Fitting a nanobody to a lytic chitin monooxygenase

A protein surface that mixes aromatic rings, small aliphatic side chains and exposed polar groups poses an awkward chemical problem. A binder must cover the nonpolar parts closely while compensating any polar group it strips of water. Here that surface is formed by helices, strands and loops of the lytic chitin monooxygenase from Enterococcus faecalis, and the binder is a nanobody of 122 residues.

Target sequence: HGYVASPGSRAFFGSSAGGNLNTNVGRAQWEPQSIEAPKNTFITGKLASAGVSGFEPLDEQTATRWHKTNITTGPLDITWNLTAQHRTASWDYYITKNGWNPNQPLDIKNFDKIASIDGKQEVPNKVVKQTINIPTDRKGYHVIYAVWGIGDTVNAFYQAIDVNIQ

Starting nanobody: QVQLVETGGGLVQPGGSLRLSCTASGYTFSEYYMNWVRQAPGKGLEWLSGIFGGGGYTYYVDSVKGRFTISRDNAKNTLYLQMNSLQPDDTAVYFCARVDISSEYGPVFDYWGQGTQVTVSS

All structures and changes in binding described here are computed, with none measured. Numbering runs sequentially along each chain and follows no antibody scheme. Each candidate is an edit to the best nanobody so far, called the incumbent. The first incumbent is the starting design, which has no reliable modelled position on the target.

Does p.Tyr57Asp, in the binder's CDR2 loop, help it stick to the target? No, predicted binding stays just as poor. Neither version can be placed with confidence, so there are no contacts to compare, and the starting design remains the incumbent.

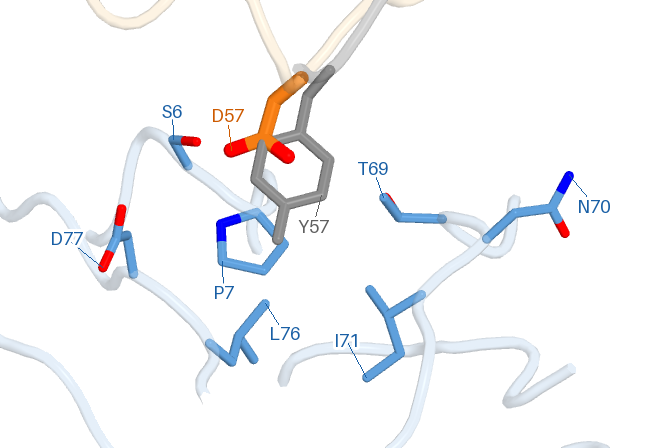
The p.Tyr57Asp edit, with the old side chain in gray, the new one in orange, and target residues including Pro7, Thr69, Ile71 and Leu76 in blue. The close-ups each come from a single predicted structure, whose polar contacts are dashed; some don't hold up in repeat predictions, and the text doesn't count them.

Is p.Pro107Thr, in CDR3, better, worse or a tie? The prediction is a tie, with both designs equally poor. The nanobody still lacks a dependable placement, so this candidate says little about what the position prefers, and it is dropped.

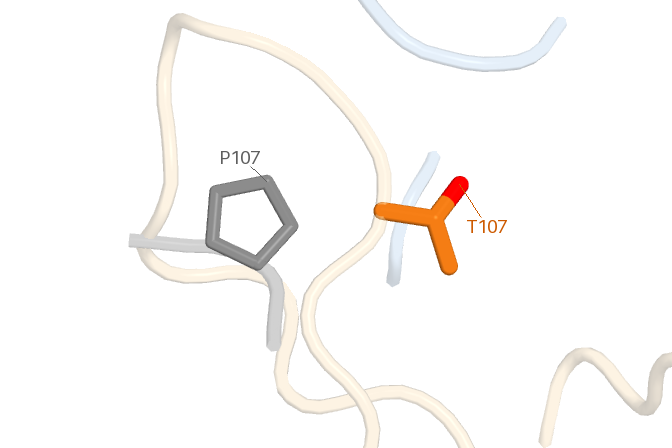
The p.Pro107Thr edit, with the old binder laid onto the new pose and no target residue near enough to draw.

Does the p.Tyr57Phe candidate lose affinity for the target? No, it makes a large predicted gain and becomes the incumbent. A credible complex now appears, with binder Phe57 resting against target Pro7, Thr69, Ile71 and Leu76. The edit removes only a hydroxyl group. This largely nonpolar patch probably welcomes the ring but cannot repay the cost of taking a hydroxyl out of water.

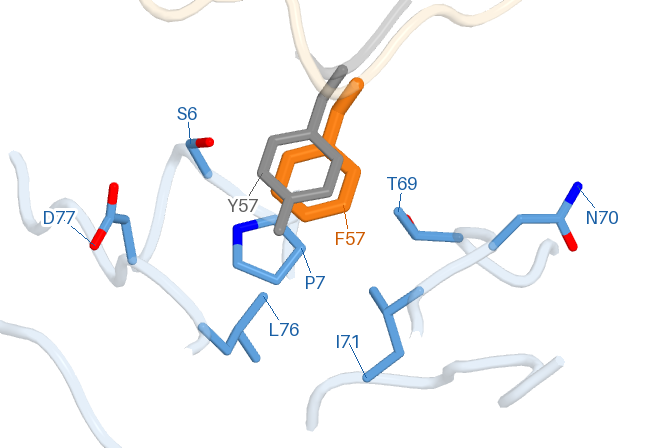
The p.Tyr57Phe edit, with target residues including Pro7, Thr69, Ile71 and Leu76.

Does p.Tyr59Met, in CDR2, give tighter binding than the incumbent? No, predicted binding is far weaker. Binder Tyr59 hydrogen-bonds to the target's Gly8 backbone and to Thr69, while lying against target Phe13, Leu21, His67 and Thr69. With methionine, the complex becomes uncertain. A flexible thioether seems a poor substitute for a flat ring with a hydroxyl, and tyrosine stays.

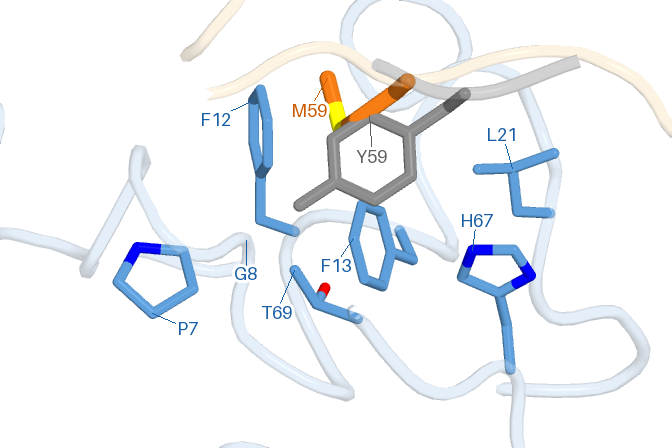
The p.Tyr59Met edit, with target residues including Gly8, Phe13, Leu21, His67 and Thr69.

Is p.Tyr33Met, in CDR1, likely to gain or lose affinity? It is predicted to lose affinity and is set aside. Methionine touches target Phe12 just as tyrosine does, but elsewhere binder Phe52 leaves target Phe12, binder Pro107 leaves target Ala17, and binder Tyr59 loses its hydrogen bond to the target's Gly8 backbone. The ring at position 33 may help keep the surrounding interface seated.

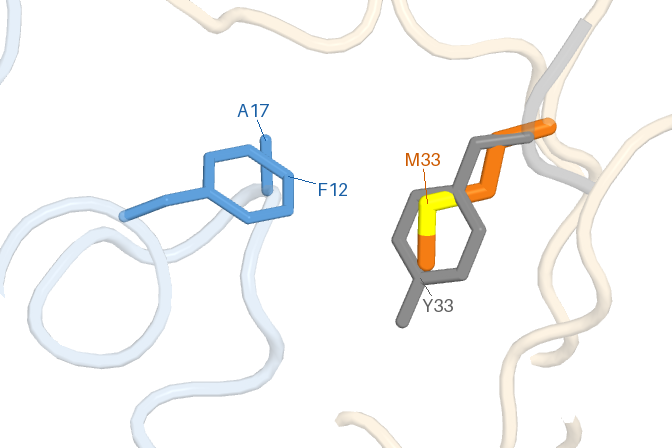
The p.Tyr33Met edit, with target Phe12 and Ala17.

With p.Phe109Leu, in CDR3, is binding tightened or loosened? It is greatly tightened in the prediction, and the edit joins Phe57 in the incumbent. Binder Phe109 presses on target Ser16 and Ala17, whereas leucine only grazes Ala17. Binder Phe52 also trades target Ala5 and Phe12 for Thr79, and binder Pro107 loses touch with target Ala17. The bulky ring may have crowded this helical stretch, but the contacts alone do not explain the gain.

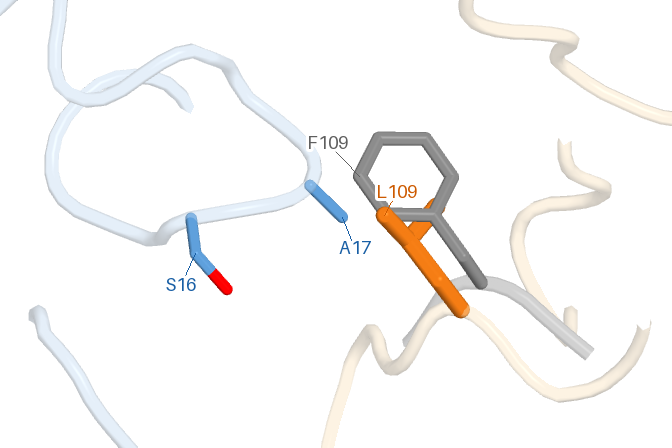
The p.Phe109Leu edit, with target Ser16 and Ala17.

Does p.Ile101Tyr, in CDR3, make the binder stick better? No, it makes predicted binding far worse, so isoleucine stays. Both side chains meet target Asn81 and Val127. Binder Phe52 exchanges target Thr79 for Ala5, binder Pro107 reaches target Ala17, and the backbone of binder Ser102 gains a hydrogen bond to target Lys126. These contacts offer no clear cause for the loss, though a large ring with a polar tip may fit less comfortably than an aliphatic chain.

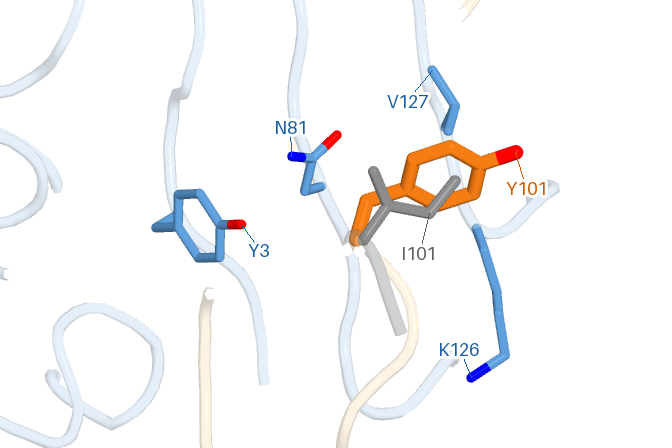
The p.Ile101Tyr edit, with target Tyr3, Asn81, Lys126 and Val127.

How does p.Ser102Leu, in CDR3, rate: better, worse or a tie? It is computed to be far worse and is discarded. Leucine keeps serine's contact with target Lys126 and adds a hydrogen bond to it through its own backbone. However, hydrogen bonds vanish between binder Tyr59 and the target's Gly8 backbone, and between the binder's Glu104 backbone and target Gln33. Binder Phe52 also leaves target Thr79. The extra bulk plausibly nudges the wider interface out of alignment.

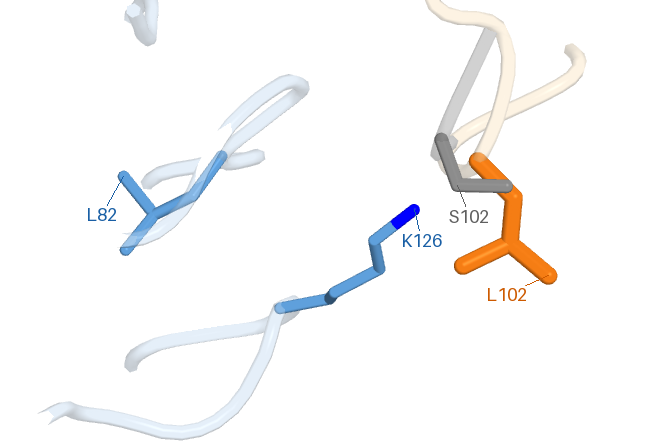
The p.Ser102Leu edit, with target Leu82 and Lys126.

Does the p.Pro107Ile candidate lose affinity? Yes, the predicted loss is large, and proline is retained. Binder Pro107 nestles against target Tyr3, Phe12 and Pro32, whereas isoleucine leaves no trustworthy arrangement of the complex. Both residues are nonpolar, so the likelier trouble is shape: a bulky, beta-branched side chain may not fit the space or the turn of the loop.

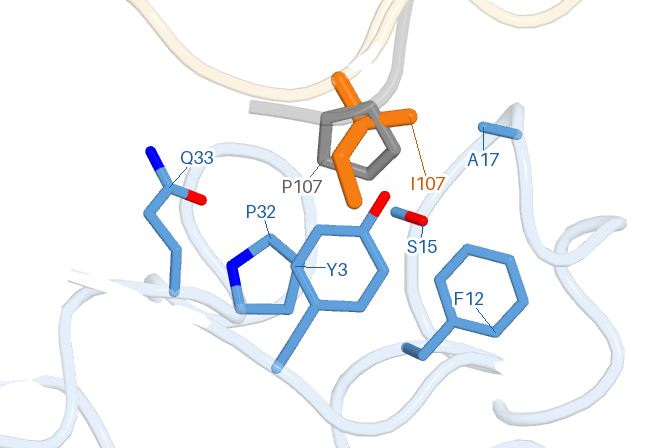
The p.Pro107Ile edit, with target residues including Tyr3, Phe12, Ala17 and Pro32.

Does the p.Phe57Asp candidate hold the target more tightly than the incumbent does? No, it is expected to hold far less tightly, so phenylalanine stays. Without the ring against target Pro7, Thr69, Ile71 and Leu76, the binder cannot be reliably placed. Burying a carboxylate is costly, and the poor showing of both aspartate and tyrosine suggests that this patch prefers a wholly nonpolar partner.

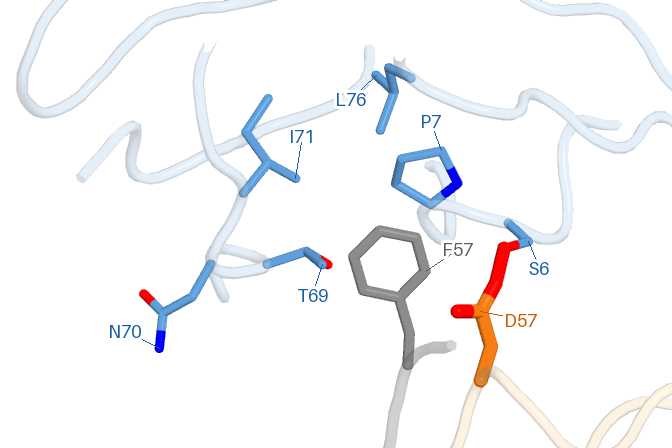
The p.Phe57Asp edit, with target residues including Pro7, Thr69, Ile71 and Leu76.

Should p.Pro107Gly be expected to gain or lose affinity? Probably neither, as predicted affinity holds about level and the incumbent stands. Proline's packing against target Tyr3, Phe12 and Pro32 gives way to hydrogen bonds between the glycine backbone and target Ser16 and Ala17. Elsewhere, binder Tyr33 meets target Ala5, binder Trp47 hydrogen-bonds to the target's Ala17 backbone, and the binder's Ile101 backbone bonds to target Lys126. Unlike isoleucine, glycine may let the loop settle close enough to make up for the lost packing.

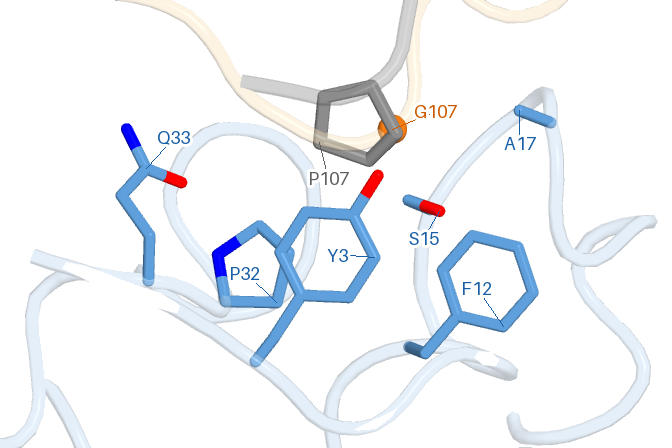
The p.Pro107Gly edit, with target residues including Tyr3, Phe12, Ala17 and Pro32.

Does p.Glu104Asn, in CDR3, tighten or loosen binding? It loosens binding, going by the prediction, and is not kept. Binder Glu104 hydrogen-bonds through its backbone to target Gln33, while asparagine merely brushes target Gln33, Thr83 and Lys126. Binder Phe52 swaps target Thr79 for Ala5 and Phe12, and the binder's Ser102 backbone gains a bond to target Lys126. Since glutamate's bond comes from its backbone, its advantage may lie in how it positions the loop.

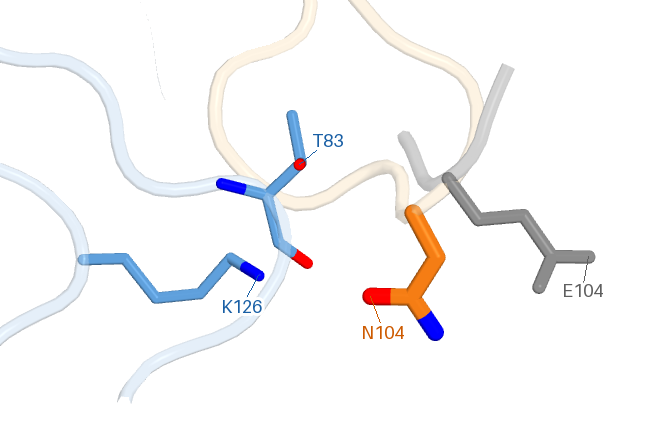
The p.Glu104Asn edit, with target Thr83 and Lys126.

Would p.Tyr59Ile improve the binder's grip? No, modelled binding is far worse, and tyrosine again stays. In the incumbent, Tyr59 hydrogen-bonds to the target's Gly8 backbone and Thr69 and lies against its Phe13, Leu21 and Thr69. Isoleucine, like methionine, yields no convincing complex. Hydrophobicity alone appears insufficient here, although neither edit separates the value of the ring from that of the hydroxyl.

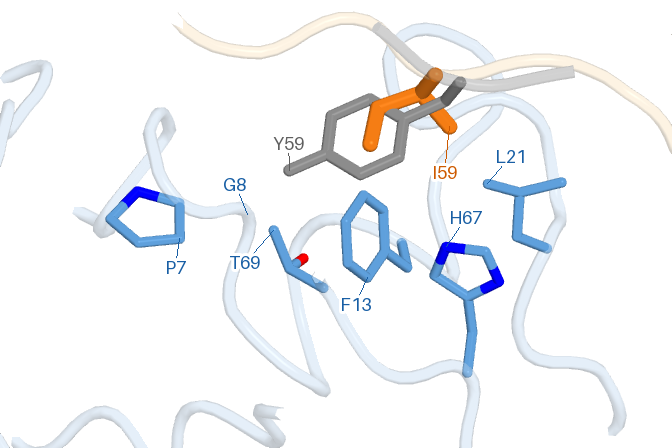
The p.Tyr59Ile edit, with target residues including Gly8, Phe13, Leu21 and Thr69.

Is p.Ile101Leu better than the incumbent, worse or tied? It is predicted to be better and becomes the incumbent. Where isoleucine touches target Asn81 and Val127, leucine contacts target Tyr3, Ala5, Phe12 and Asn81, and its backbone hydrogen-bonds to Tyr3. Binder Tyr33 gains packing with target Ala17 and a hydrogen bond to its backbone, while binder Phe52 moves from target Thr79 to Ala5. Binder Val99 loses target Ala17, and the binder's Glu104 backbone loses its bond to target Gln33, so that bond seems dispensable. Branching one carbon farther out probably lets a side chain of the same size reach the target's aromatic rings.

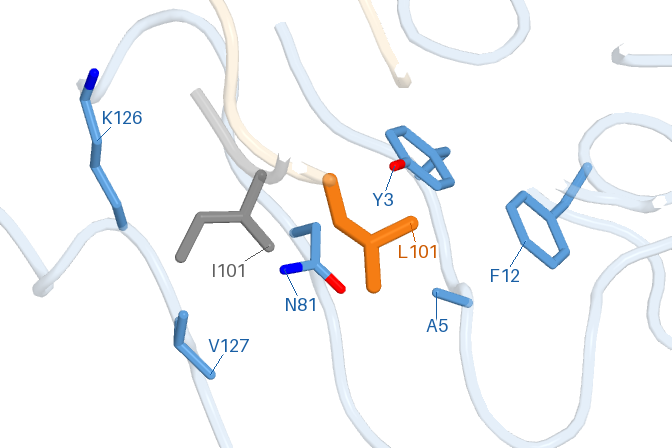
The p.Ile101Leu edit, with target residues including Tyr3, Ala5, Phe12, Asn81 and Val127.

Does p.Tyr105Ser, in CDR3, cost affinity? No, predicted affinity is roughly preserved, and the incumbent is unchanged. Tyrosine and serine both only skim target Trp30 and Gln33, which suggests that the ring contributes little to the interface.

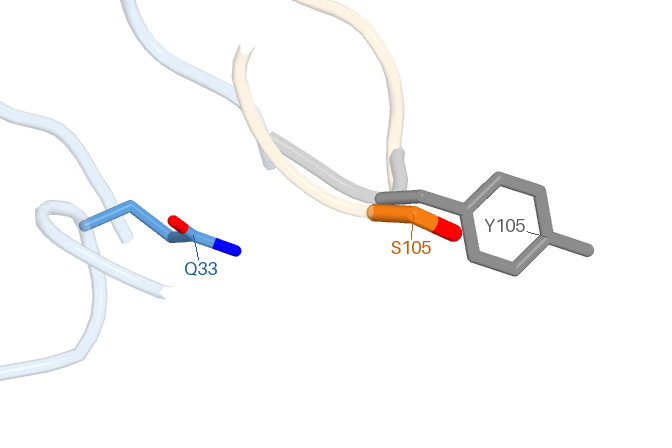
The p.Tyr105Ser edit, with target Gln33.

The best design overall carries p.Tyr57Phe, p.Ile101Leu and p.Phe109Leu. It is predicted to bind far better than the starting nanobody, with a confidently modelled interface.

Final nanobody: QVQLVETGGGLVQPGGSLRLSCTASGYTFSEYYMNWVRQAPGKGLEWLSGIFGGGGFTYYVDSVKGRFTISRDNAKNTLYLQMNSLQPDDTAVYFCARVDLSSEYGPVLDYWGQGTQVTVSS

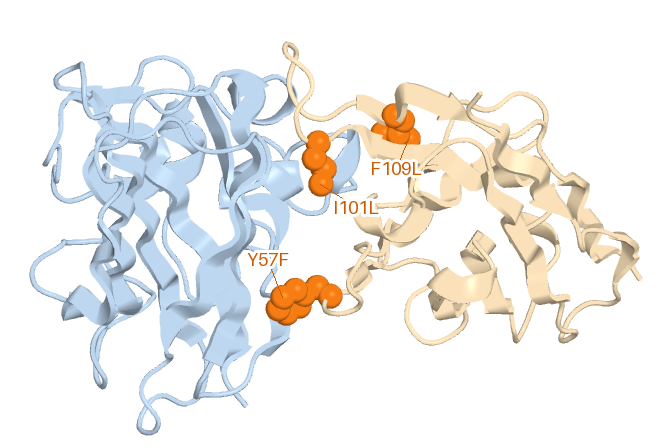
The whole final complex, with the target in pale blue, the binder in pale orange and the side chains that differ from the start as orange spheres.

The predictions favor a binder whose CDR2 places a nonpolar ring at position 57, against target Pro7, Thr69, Ile71 and Leu76, and a tyrosine at 59 to cover target Phe13 and hydrogen-bond to target Gly8 and Thr69. In CDR3 they favor leucine at 101 against target Tyr3, Ala5 and Phe12, a small serine at 102 bonding to target Asn81 and Lys126, proline or glycine at 107, and leucine at 109 beside target Ala17. Binder Tyr33 and framework Trp47 add hydrogen bonds to the target's Ala17 backbone, and binder Phe52 covers target Ala5 and Ser6. Binder position 105 accepts either tyrosine or serine.

The predictions argue against giving the binder aspartate or tyrosine at 57, methionine at 33 or 59, isoleucine at 59, or asparagine at 104. They also discourage the bulkier choices tried at 101, 102, 107 and 109, where this target appears to reward a close match in shape more than added size.